Student: A tyrosine on one of the target's strands sits amid several side chains of this minibinder. The target is a PqqD family protein from an unclassified Sphingomonas, possibly just one domain of it.

Target: MDIAPDAIIVRTSEALATEVDGEVVLIRIEDGVYFGLDQIGTEIWRRLAAPKQVSVLFEELREHFEGDSGRIEQETLAFLAELAENRLVLPA

Starting binder: MTREQLERVIRRQAARIAERYGEEVDAEAYIEEFDEEEAANPDADPESVFVRFLLRLAFKASGDSARSLEERRDDYREAHGLDDRDVFLFRIEP

Co-folded model of the target and the binder:
Amino acid sequence: MDIAPDAIIVRTSEALATEVDGEVVLIRIEDGVYFGLDQIGTEIWRRLAAPKQVSVLFEELREHFEGDSGRIEQETLAFLAELAENRLVLPA
Amino acid sequence: MTREQLERVIRRQAARIAERYGEEVDAEAYIEEFDEEEAANPDADPESVFVRFLLRLAFKASGDSARSLEERRDDYREAHGLDDRDVFLFRIEP
């Protein structure tokens, strides 16, 4: 899935989430499959608590994390695509 | 989440545990356990209580309750050649 920088991403209402020891655990309601997120994925998930434009998310992550901004964007896009493929986020 | 959806999720998890581990699992007993846990935590976010409950069931059934989410995350990272700069989600298997 290609995610455009101007796309707005929302969390699905069909998954439940909580944080355990500072990391997000998700349960997809339709089939009861569990997912865990790593620490960076958890930070991205937190920033999706309300609808978020992808380009705005990139800006926030660049301010939050040190490192190559190109890599941050690439990793974030791949992660968002994986969340979308698993029906955990949607385009608004 | 409706009560009907909640019970369906618990029953599905009970069936997966029974199938995977060969245990006889009473889904109605799990539903009662959740009701008791929710009643014991009236100020907690119900969604958080439910997700933590389901996670506990999975870890208990596997006999791997000592293995933390951190250990499972680290095992996944190692198995897939990832490092701490990578961003990923991983399946948590019951």

What surrounds that tyrosine?

Tutor: It is the target's Tyr34, met by binder helices 1 and 3. The binder's strand pairs with the target backbone there, and the loop before it reaches target Ile40, Glu75 and Phe79. All structures and outcomes here come from computation, not from experiment. Each mutant is compared with the parent, the best design so far. Edited residues are the binder's, and the partners they touch are the target's.

Student: Take S48K, R85Q and F88A. Ser48 in helix 3 hydrogen-bonds to Thr18. In the loop, Arg85 lies against Arg71, and Phe88 packs and hydrogen-bonds with Asp38.

Tutor: This mutant is a far poorer predicted binder. No reliable pose emerges, so the cause stays open.

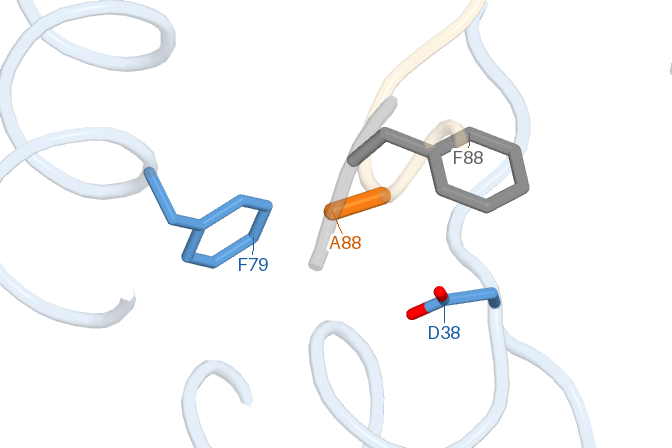
F88A near target Asp38 and Phe79, with the old side chain gray, the new one orange and target residues blue. Only one of the repeated predictions is pictured each time, with dashes for its possible hydrogen bonds; the text goes by what most predictions agree on, which may be fewer bonds.

Student: What about R85K alone, opposite the positive Arg71?

Tutor: It scores level with the parent and is not kept. Lysine still packs on Arg71 and is still positive, so probably little changes.

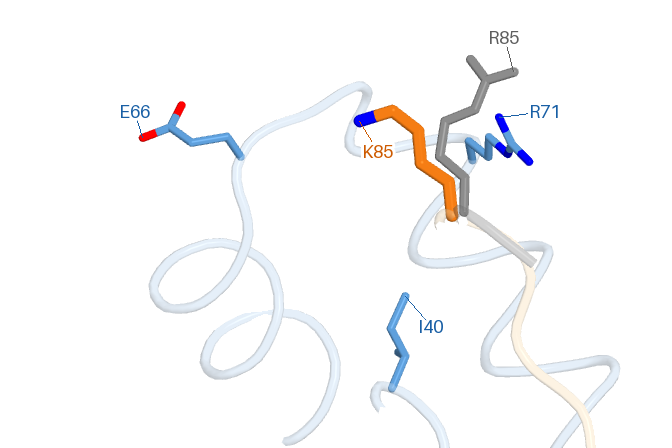
R85K with target Ile40, Glu66 and Arg71.

Student: Consider R52M, R85Q and D86Q. Arg52 in helix 3 bonds to the Glu19 backbone and touches Val20. Arg85 faces Arg71, while Asp86 forms a salt bridge with it, close to Glu75.

Tutor: The mutant is expected to be a weaker binder. Met52 packs on Thr18 and Val20, Gln85 hydrogen-bonds to Arg71, and Gln86 rests on Glu75. Losing the backbone bond and salt bridge may outweigh the relief from like charges.

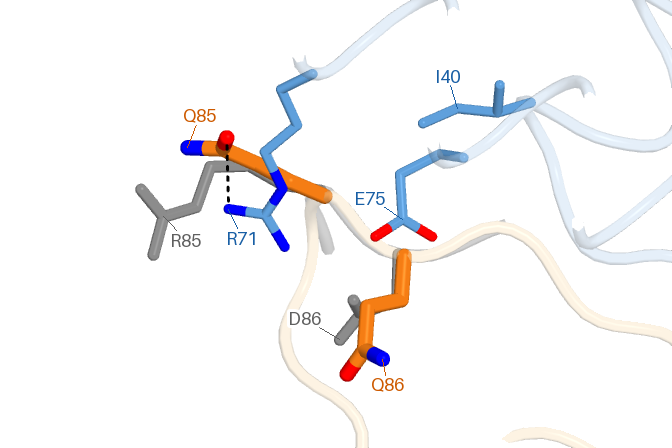
D86Q and R85Q with target Ile40, Arg71 and Glu75.

Student: And R85E, F88E, L89K and F90L? Arg85 meets Arg71 and Phe88 meets Asp38. On the strand, Leu89 packs on Phe35, Phe79 and Glu82, and Phe90 pairs with Gly36 and covers Leu37.

Tutor: It scores far below the parent, and its placement is uncertain. An acid beside Asp38 and a lysine among phenylalanines are both plausible costs.

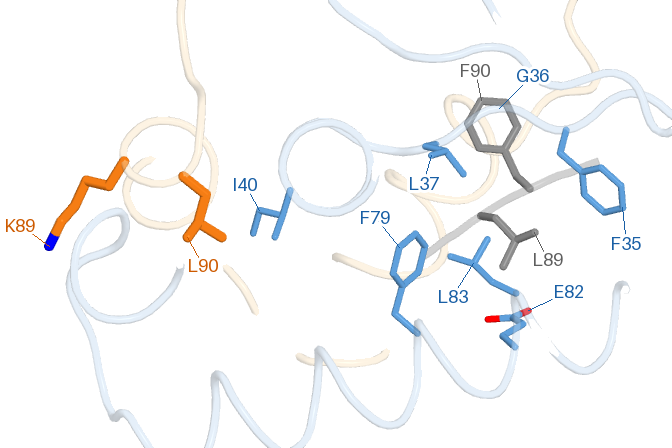
F90L and L89K laid onto the parent's pose, with target Phe35, Gly36, Leu37 and Phe79.

Student: Arg73 in helix 4 packs on Glu23 and Asp38, forming a salt bridge with Glu23. What does R73K do?

Tutor: By the score it is about equal, so the parent stays. Lysine keeps those contacts, suggesting that either positive side chain serves.

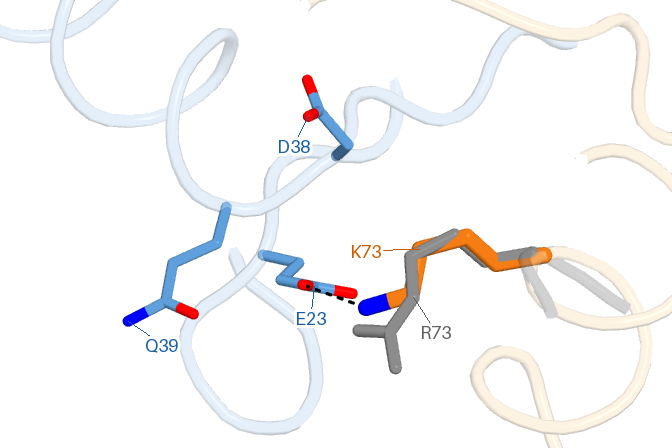
R73K with target Glu23, Asp38 and Gln39.

Student: How about Q13H, D86Q, V87P and F88L? Gln13 in helix 1 bonds to Gly32 and Tyr34, and Asp86 pairs with Arg71. Val87 touches Ile40, Glu75 and Phe79, and Phe88 holds Asp38.

Tutor: This is a better predicted binder and becomes the parent. His13 keeps the Tyr34 bond, Gln86 trades the salt bridge for packing on Glu75, and Leu88 preserves the Asp38 bonds. Pro87 gives up a bond to Glu75 but also reaches Ile44. Binder Arg77 now pairs with Asp38, and Leu89 adds Leu37 and Leu83. The loop may sit more snugly, though no single edit can take the credit.

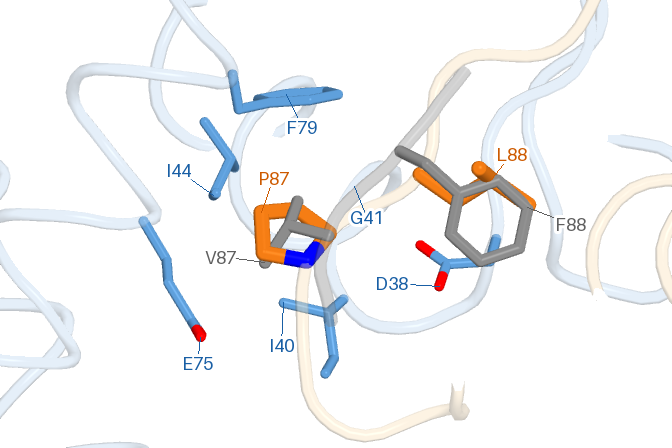
V87P and F88L with target Asp38, Ile40, Ile44, Glu75 and Phe79.

Student: Arg77, in helix 4, has that salt bridge with Asp38. What happens with R77L?

Tutor: The mutant is inferior by the score. Leucine finds no lasting partner, and binder Arg73 also slips off Asp38. That acid seems to favor a positive neighbor.

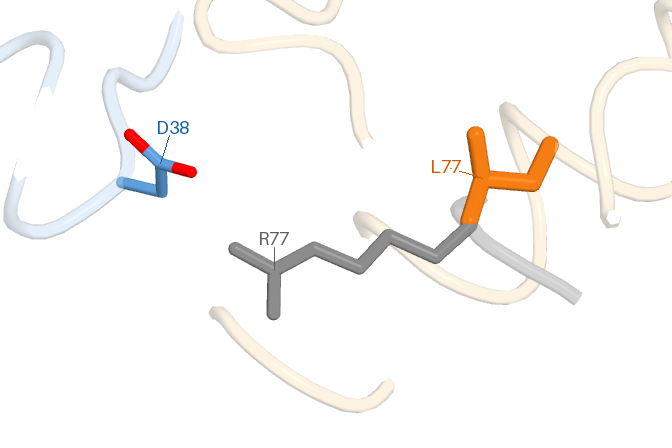
R77L with target Asp38.

Student: And S65E, at a loop serine with no stable target contact?

Tutor: Predicted binding is essentially unchanged, and the edit is left behind. Glutamate finds no partner either, which probably explains it.

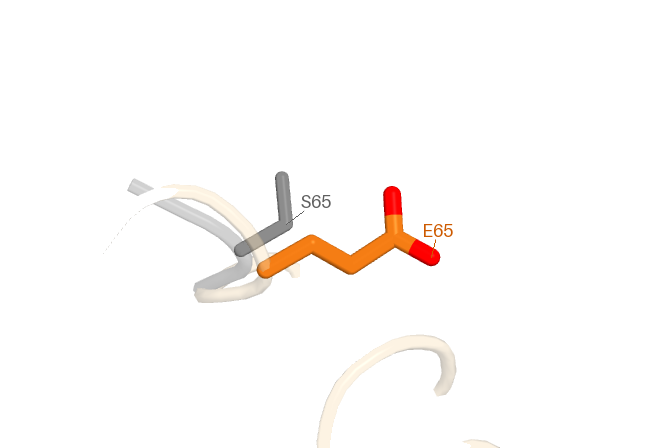
S65E, with no target residue near enough to draw.

Student: Phe50 in helix 3 packs on Leu16. How does F50A fare?

Tutor: It scores above the parent and replaces it. Ala50 makes no lasting contact, and binder His13 leaves Tyr34, but binder Gln5 gains Ile29 and Val51 regains Val25. Removing the ring may let the helices settle differently; the contacts alone don't explain the gain.

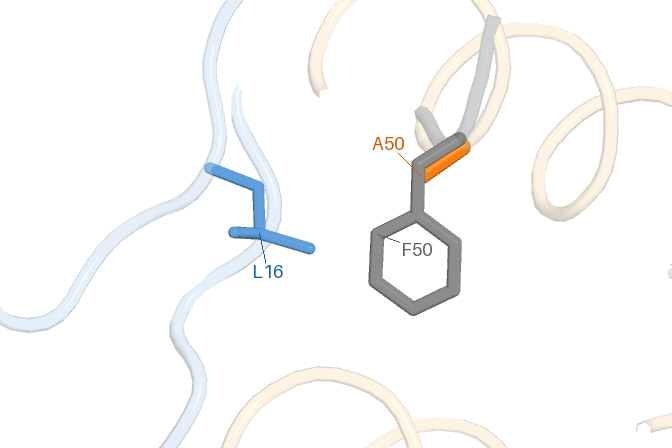
F50A with target Leu16.

Student: Take E47R, S48L, R52Q and A58F, all in helix 3. Glu47 touches Leu16 and bonds to the Ala17 backbone, Ser48 bonds to Thr18, Arg52 holds Glu19 and Val20, and Ala58 touches Tyr34.

Tutor: Together they give a poorer predicted binder. Arg47 bonds to the Ser13 and Ala15 backbone instead, Leu48 and Gln52 only graze Thr18, and Phe58 packs on Tyr34 while binder Leu54 stops doing so. The lost hydrogen bonds along target residues 17 to 19 may be the cost.

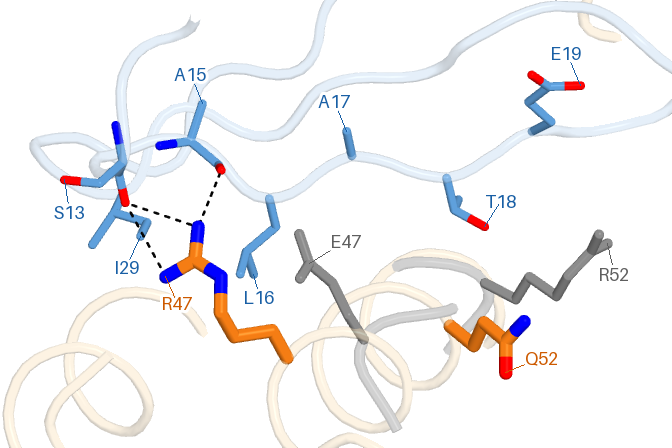
E47R and R52Q with target Ser13, Ala15, Ala17, Thr18 and Glu19.

Student: What of L54F, Q86G and L89V? Leu54 in helix 3 contacts Ile27 and Tyr34, and Gln86 rests on Glu75. Leu89 sits among Phe35, Leu37, Glu82, Leu83, Asn86 and the target's Leu88.

Tutor: Expect a weaker binder. Phe54 keeps the same partners, but Gly86 hardly touches anything, and Val89 gains Phe79 while losing Asn86 and target Leu88. Shorter reach or a floppier loop could be responsible, and helix 1 loses hydrogen bonds too.

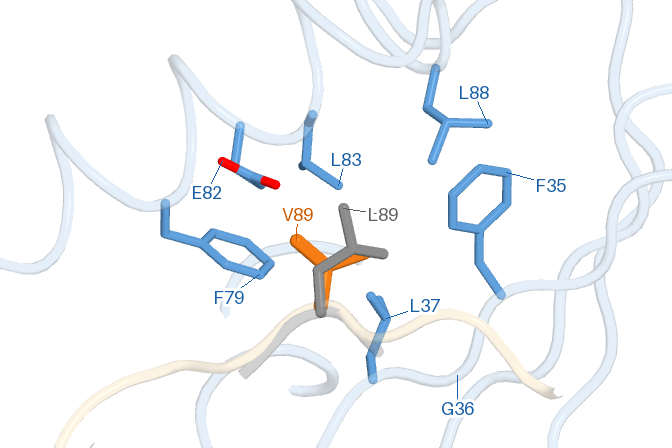
L89V with target Phe35, Leu37, Phe79, Glu82, Leu83 and Leu88.

Student: Consider Q5E, R8E and F90L. In helix 1, Gln5 bonds to the Ser13 backbone, and both it and Arg8 touch Ile29. Phe90 covers Gly36 and Leu37.

Tutor: This mutant scores below the parent. Both glutamates disengage, perhaps repelled by the acidic target loops nearby. Leu90 keeps the backbone pairing with Gly36 but loses the packing, so either region could be to blame.

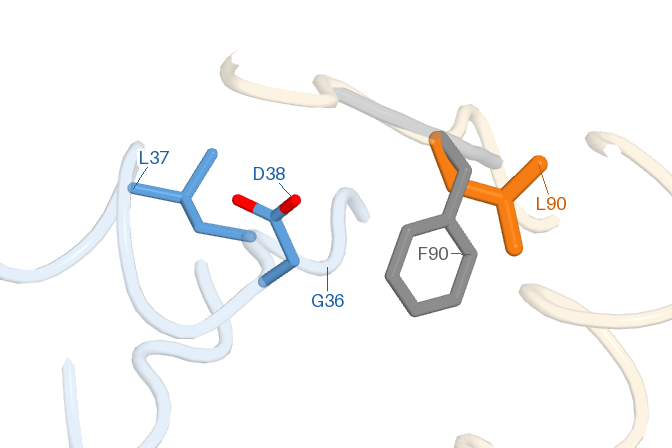
F90L with target Gly36, Leu37 and Asp38.

Student: And E47R by itself, where glutamate touches Leu16 and bonds to the Ala17 backbone?

Tutor: It is a poorer predicted binder. Arginine stays on Leu16 but loses the bond, as it did earlier. Glutamate can accept a hydrogen bond from a backbone NH and arginine's side chain cannot, which is the likely reason.

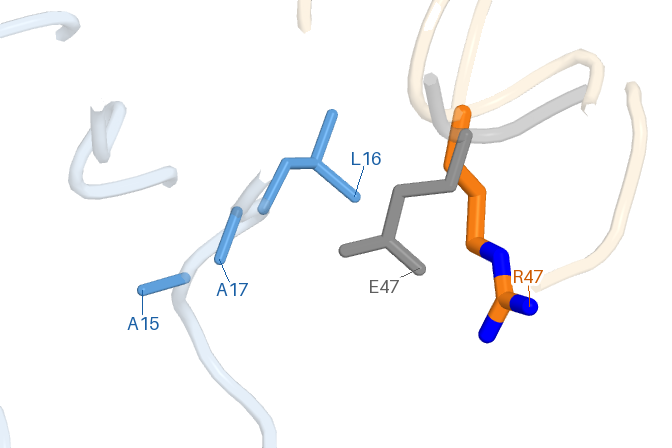
E47R with target Ala15, Leu16 and Ala17.

Student: How do R52T, L89F and F90M fare? Arg52 holds Glu19 and Val20, Leu89 fills the pocket by Phe35 and Leu83, and Phe90 covers Gly36 and Leu37.

Tutor: The mutant is far inferior by the score, with no trustworthy pose. A ring at 89 might crowd the pocket, but that is conjecture.

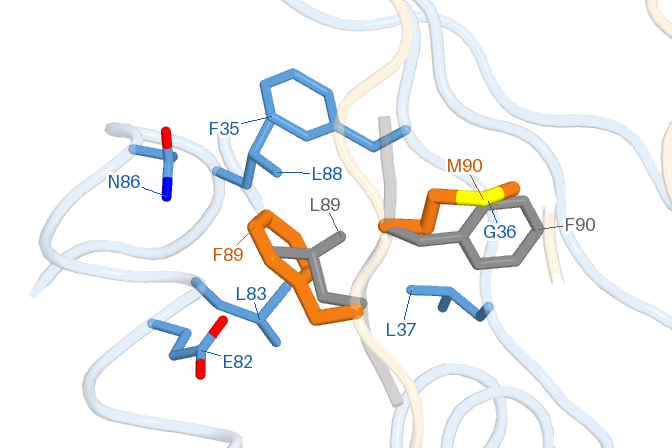
L89F and F90M with target Phe35, Gly36, Leu37, Glu82 and Leu83.

Student: What about R52N, R77N and F90V? The arginines hold Glu19 and Asp38 respectively, and Phe90 lies over Gly36 and Leu37.

Tutor: It is expected to be a much weaker binder. Neither asparagine keeps a partner, and Val90 retains only the backbone pairing. These shorter side chains probably cannot span the gaps.

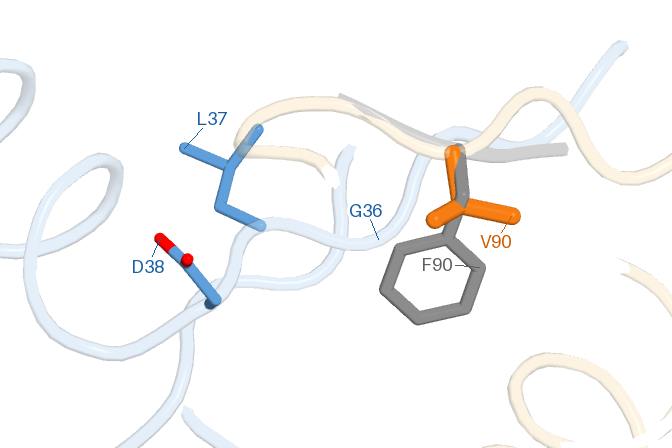
F90V with target Gly36, Leu37 and Asp38.

Student: Back at Arg73, which pairs with Glu23 and touches Asp38, what does R73P do?

Tutor: It scores far below the parent. Proline touches Asp38, but the salt bridge is gone. Since lysine was tolerated, the charge likely matters, though proline may also distort helix 4.

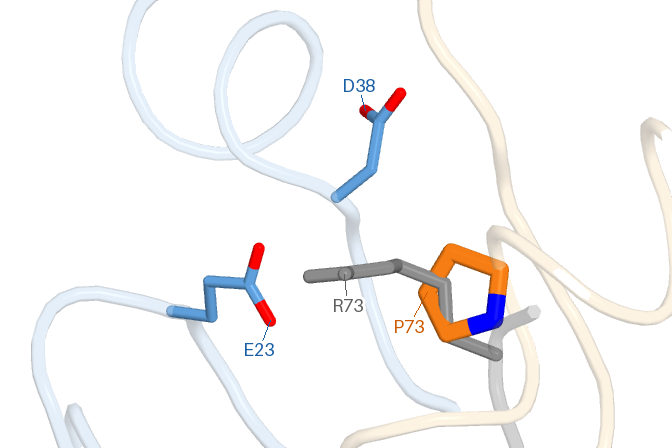
R73P with target Glu23 and Asp38.

Student: Take V51L, L88K and L89F. Val51 in helix 3 nestles against Leu16, Ala17, Thr18, Val25 and Ile27. Binder Leu88 holds Asp38, and Leu89 fills its pocket by Phe35.

Tutor: This is a much poorer predicted binder, and the prediction cannot place it reliably. Extra bulk at 51 or 89 could be the trouble, but neither is isolated.

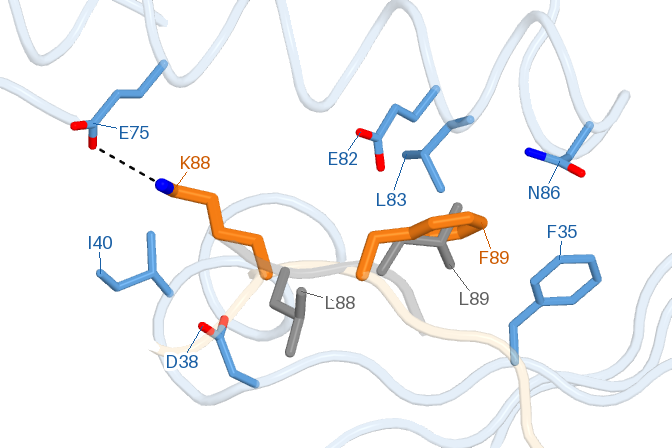
L89F and L88K with target Phe35, Asp38, Glu82 and Leu83.

Student: And S48A, K60E and R91P? Ser48 bonds to Thr18, Lys60 in helix 3 has no regular partner, and Arg91 on the strand packs on Val33 and Phe35.

Tutor: Superior by the score, this mutant becomes the parent. Ala48 packs on Thr18, Glu60 stays clear of the target, and Pro91 just brushes Tyr34 and Phe35. The contacts don't account for the gain, although proline might stiffen the strand in a useful shape.

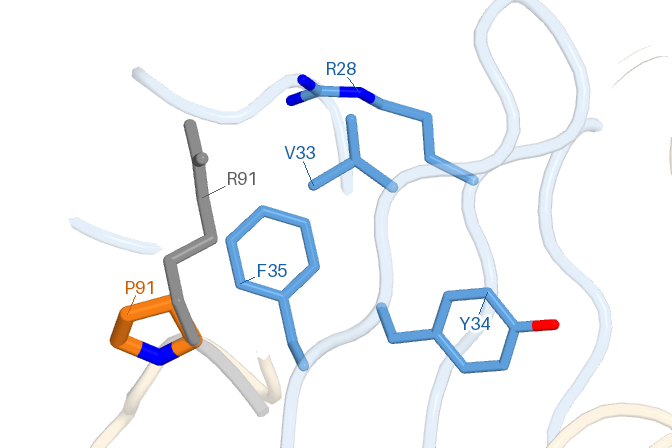
R91P with target Arg28, Val33, Tyr34 and Phe35.

Student: What about R12A, R85D and P94V? Arg12 in helix 1 bonds to the Glu30 backbone and touches Asp31. Arg85 sits near Arg71, and the terminal Pro94 has no lasting contact.

Tutor: The mutant is expected to be a stronger binder, and its edits are kept. Ala12 still touches Asp31, Asp85 forms a salt bridge with Arg71 despite nearby Glu75, and Val94 packs on Tyr34. Binder Arg8 pairs with Glu14, and His13 regains Tyr34. Turning repulsion into attraction at 85 plausibly helps, but the edits share the credit.

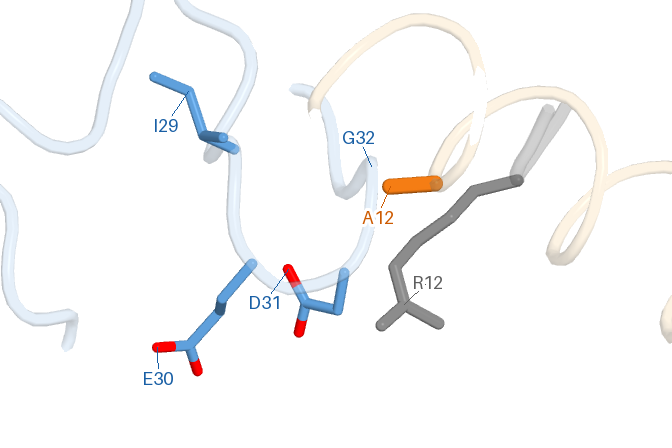
R12A with target Ile29, Glu30, Asp31 and Gly32.

Student: Which design is best overall?

Tutor: That one, a far better predicted binder than the start, with a confidently modelled interface. It carries R12A, Q13H, S48A, F50A, K60E, R85D, D86Q, V87P, F88L, R91P and P94V.

Final binder: MTREQLERVIRAHAARIAERYGEEVDAEAYIEEFDEEEAANPDADPEAVAVRFLLRLAFEASGDSARSLEERRDDYREAHGLDDDQPLLFPIEV

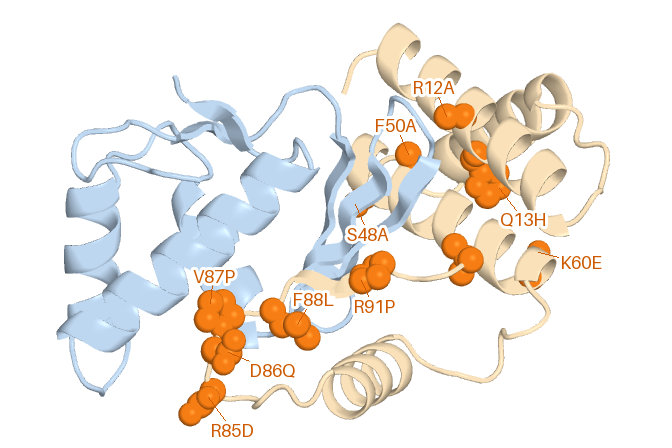
The final complex, target pale blue and binder pale orange, with side chains that differ from the start as orange spheres.

Student: So what does this target want from a binder?

Tutor: The predictions favor backbone pairing from binder residues 88, 90 and 92 to target Asp38, Gly36 and Tyr34, surrounded by nonpolar packing. Pro87 suits the patch at target Ile40, Ile44 and Phe79, Leu89 the pocket by Phe35 and Leu83, and Phe90 the surface over Gly36 and Leu37. Binder Leu54, Leu55, Ala58, Ile92 and Val94 enclose target Tyr34, while Val51 covers Leu16 and Val25, with a small residue preferred at 50.

Around that core, they favor arginine or lysine at binder 73 for target Glu23, arginine at 77 for Asp38, glutamate at 47 for the Ala17 backbone, and possibly aspartate at 85 for Arg71. Avoid proline at 73, leucine at 77 and arginine at 47. Be wary of replacing binder Arg52, Leu89 or Phe90, since every such mutant scores lower, though always with other edits alongside.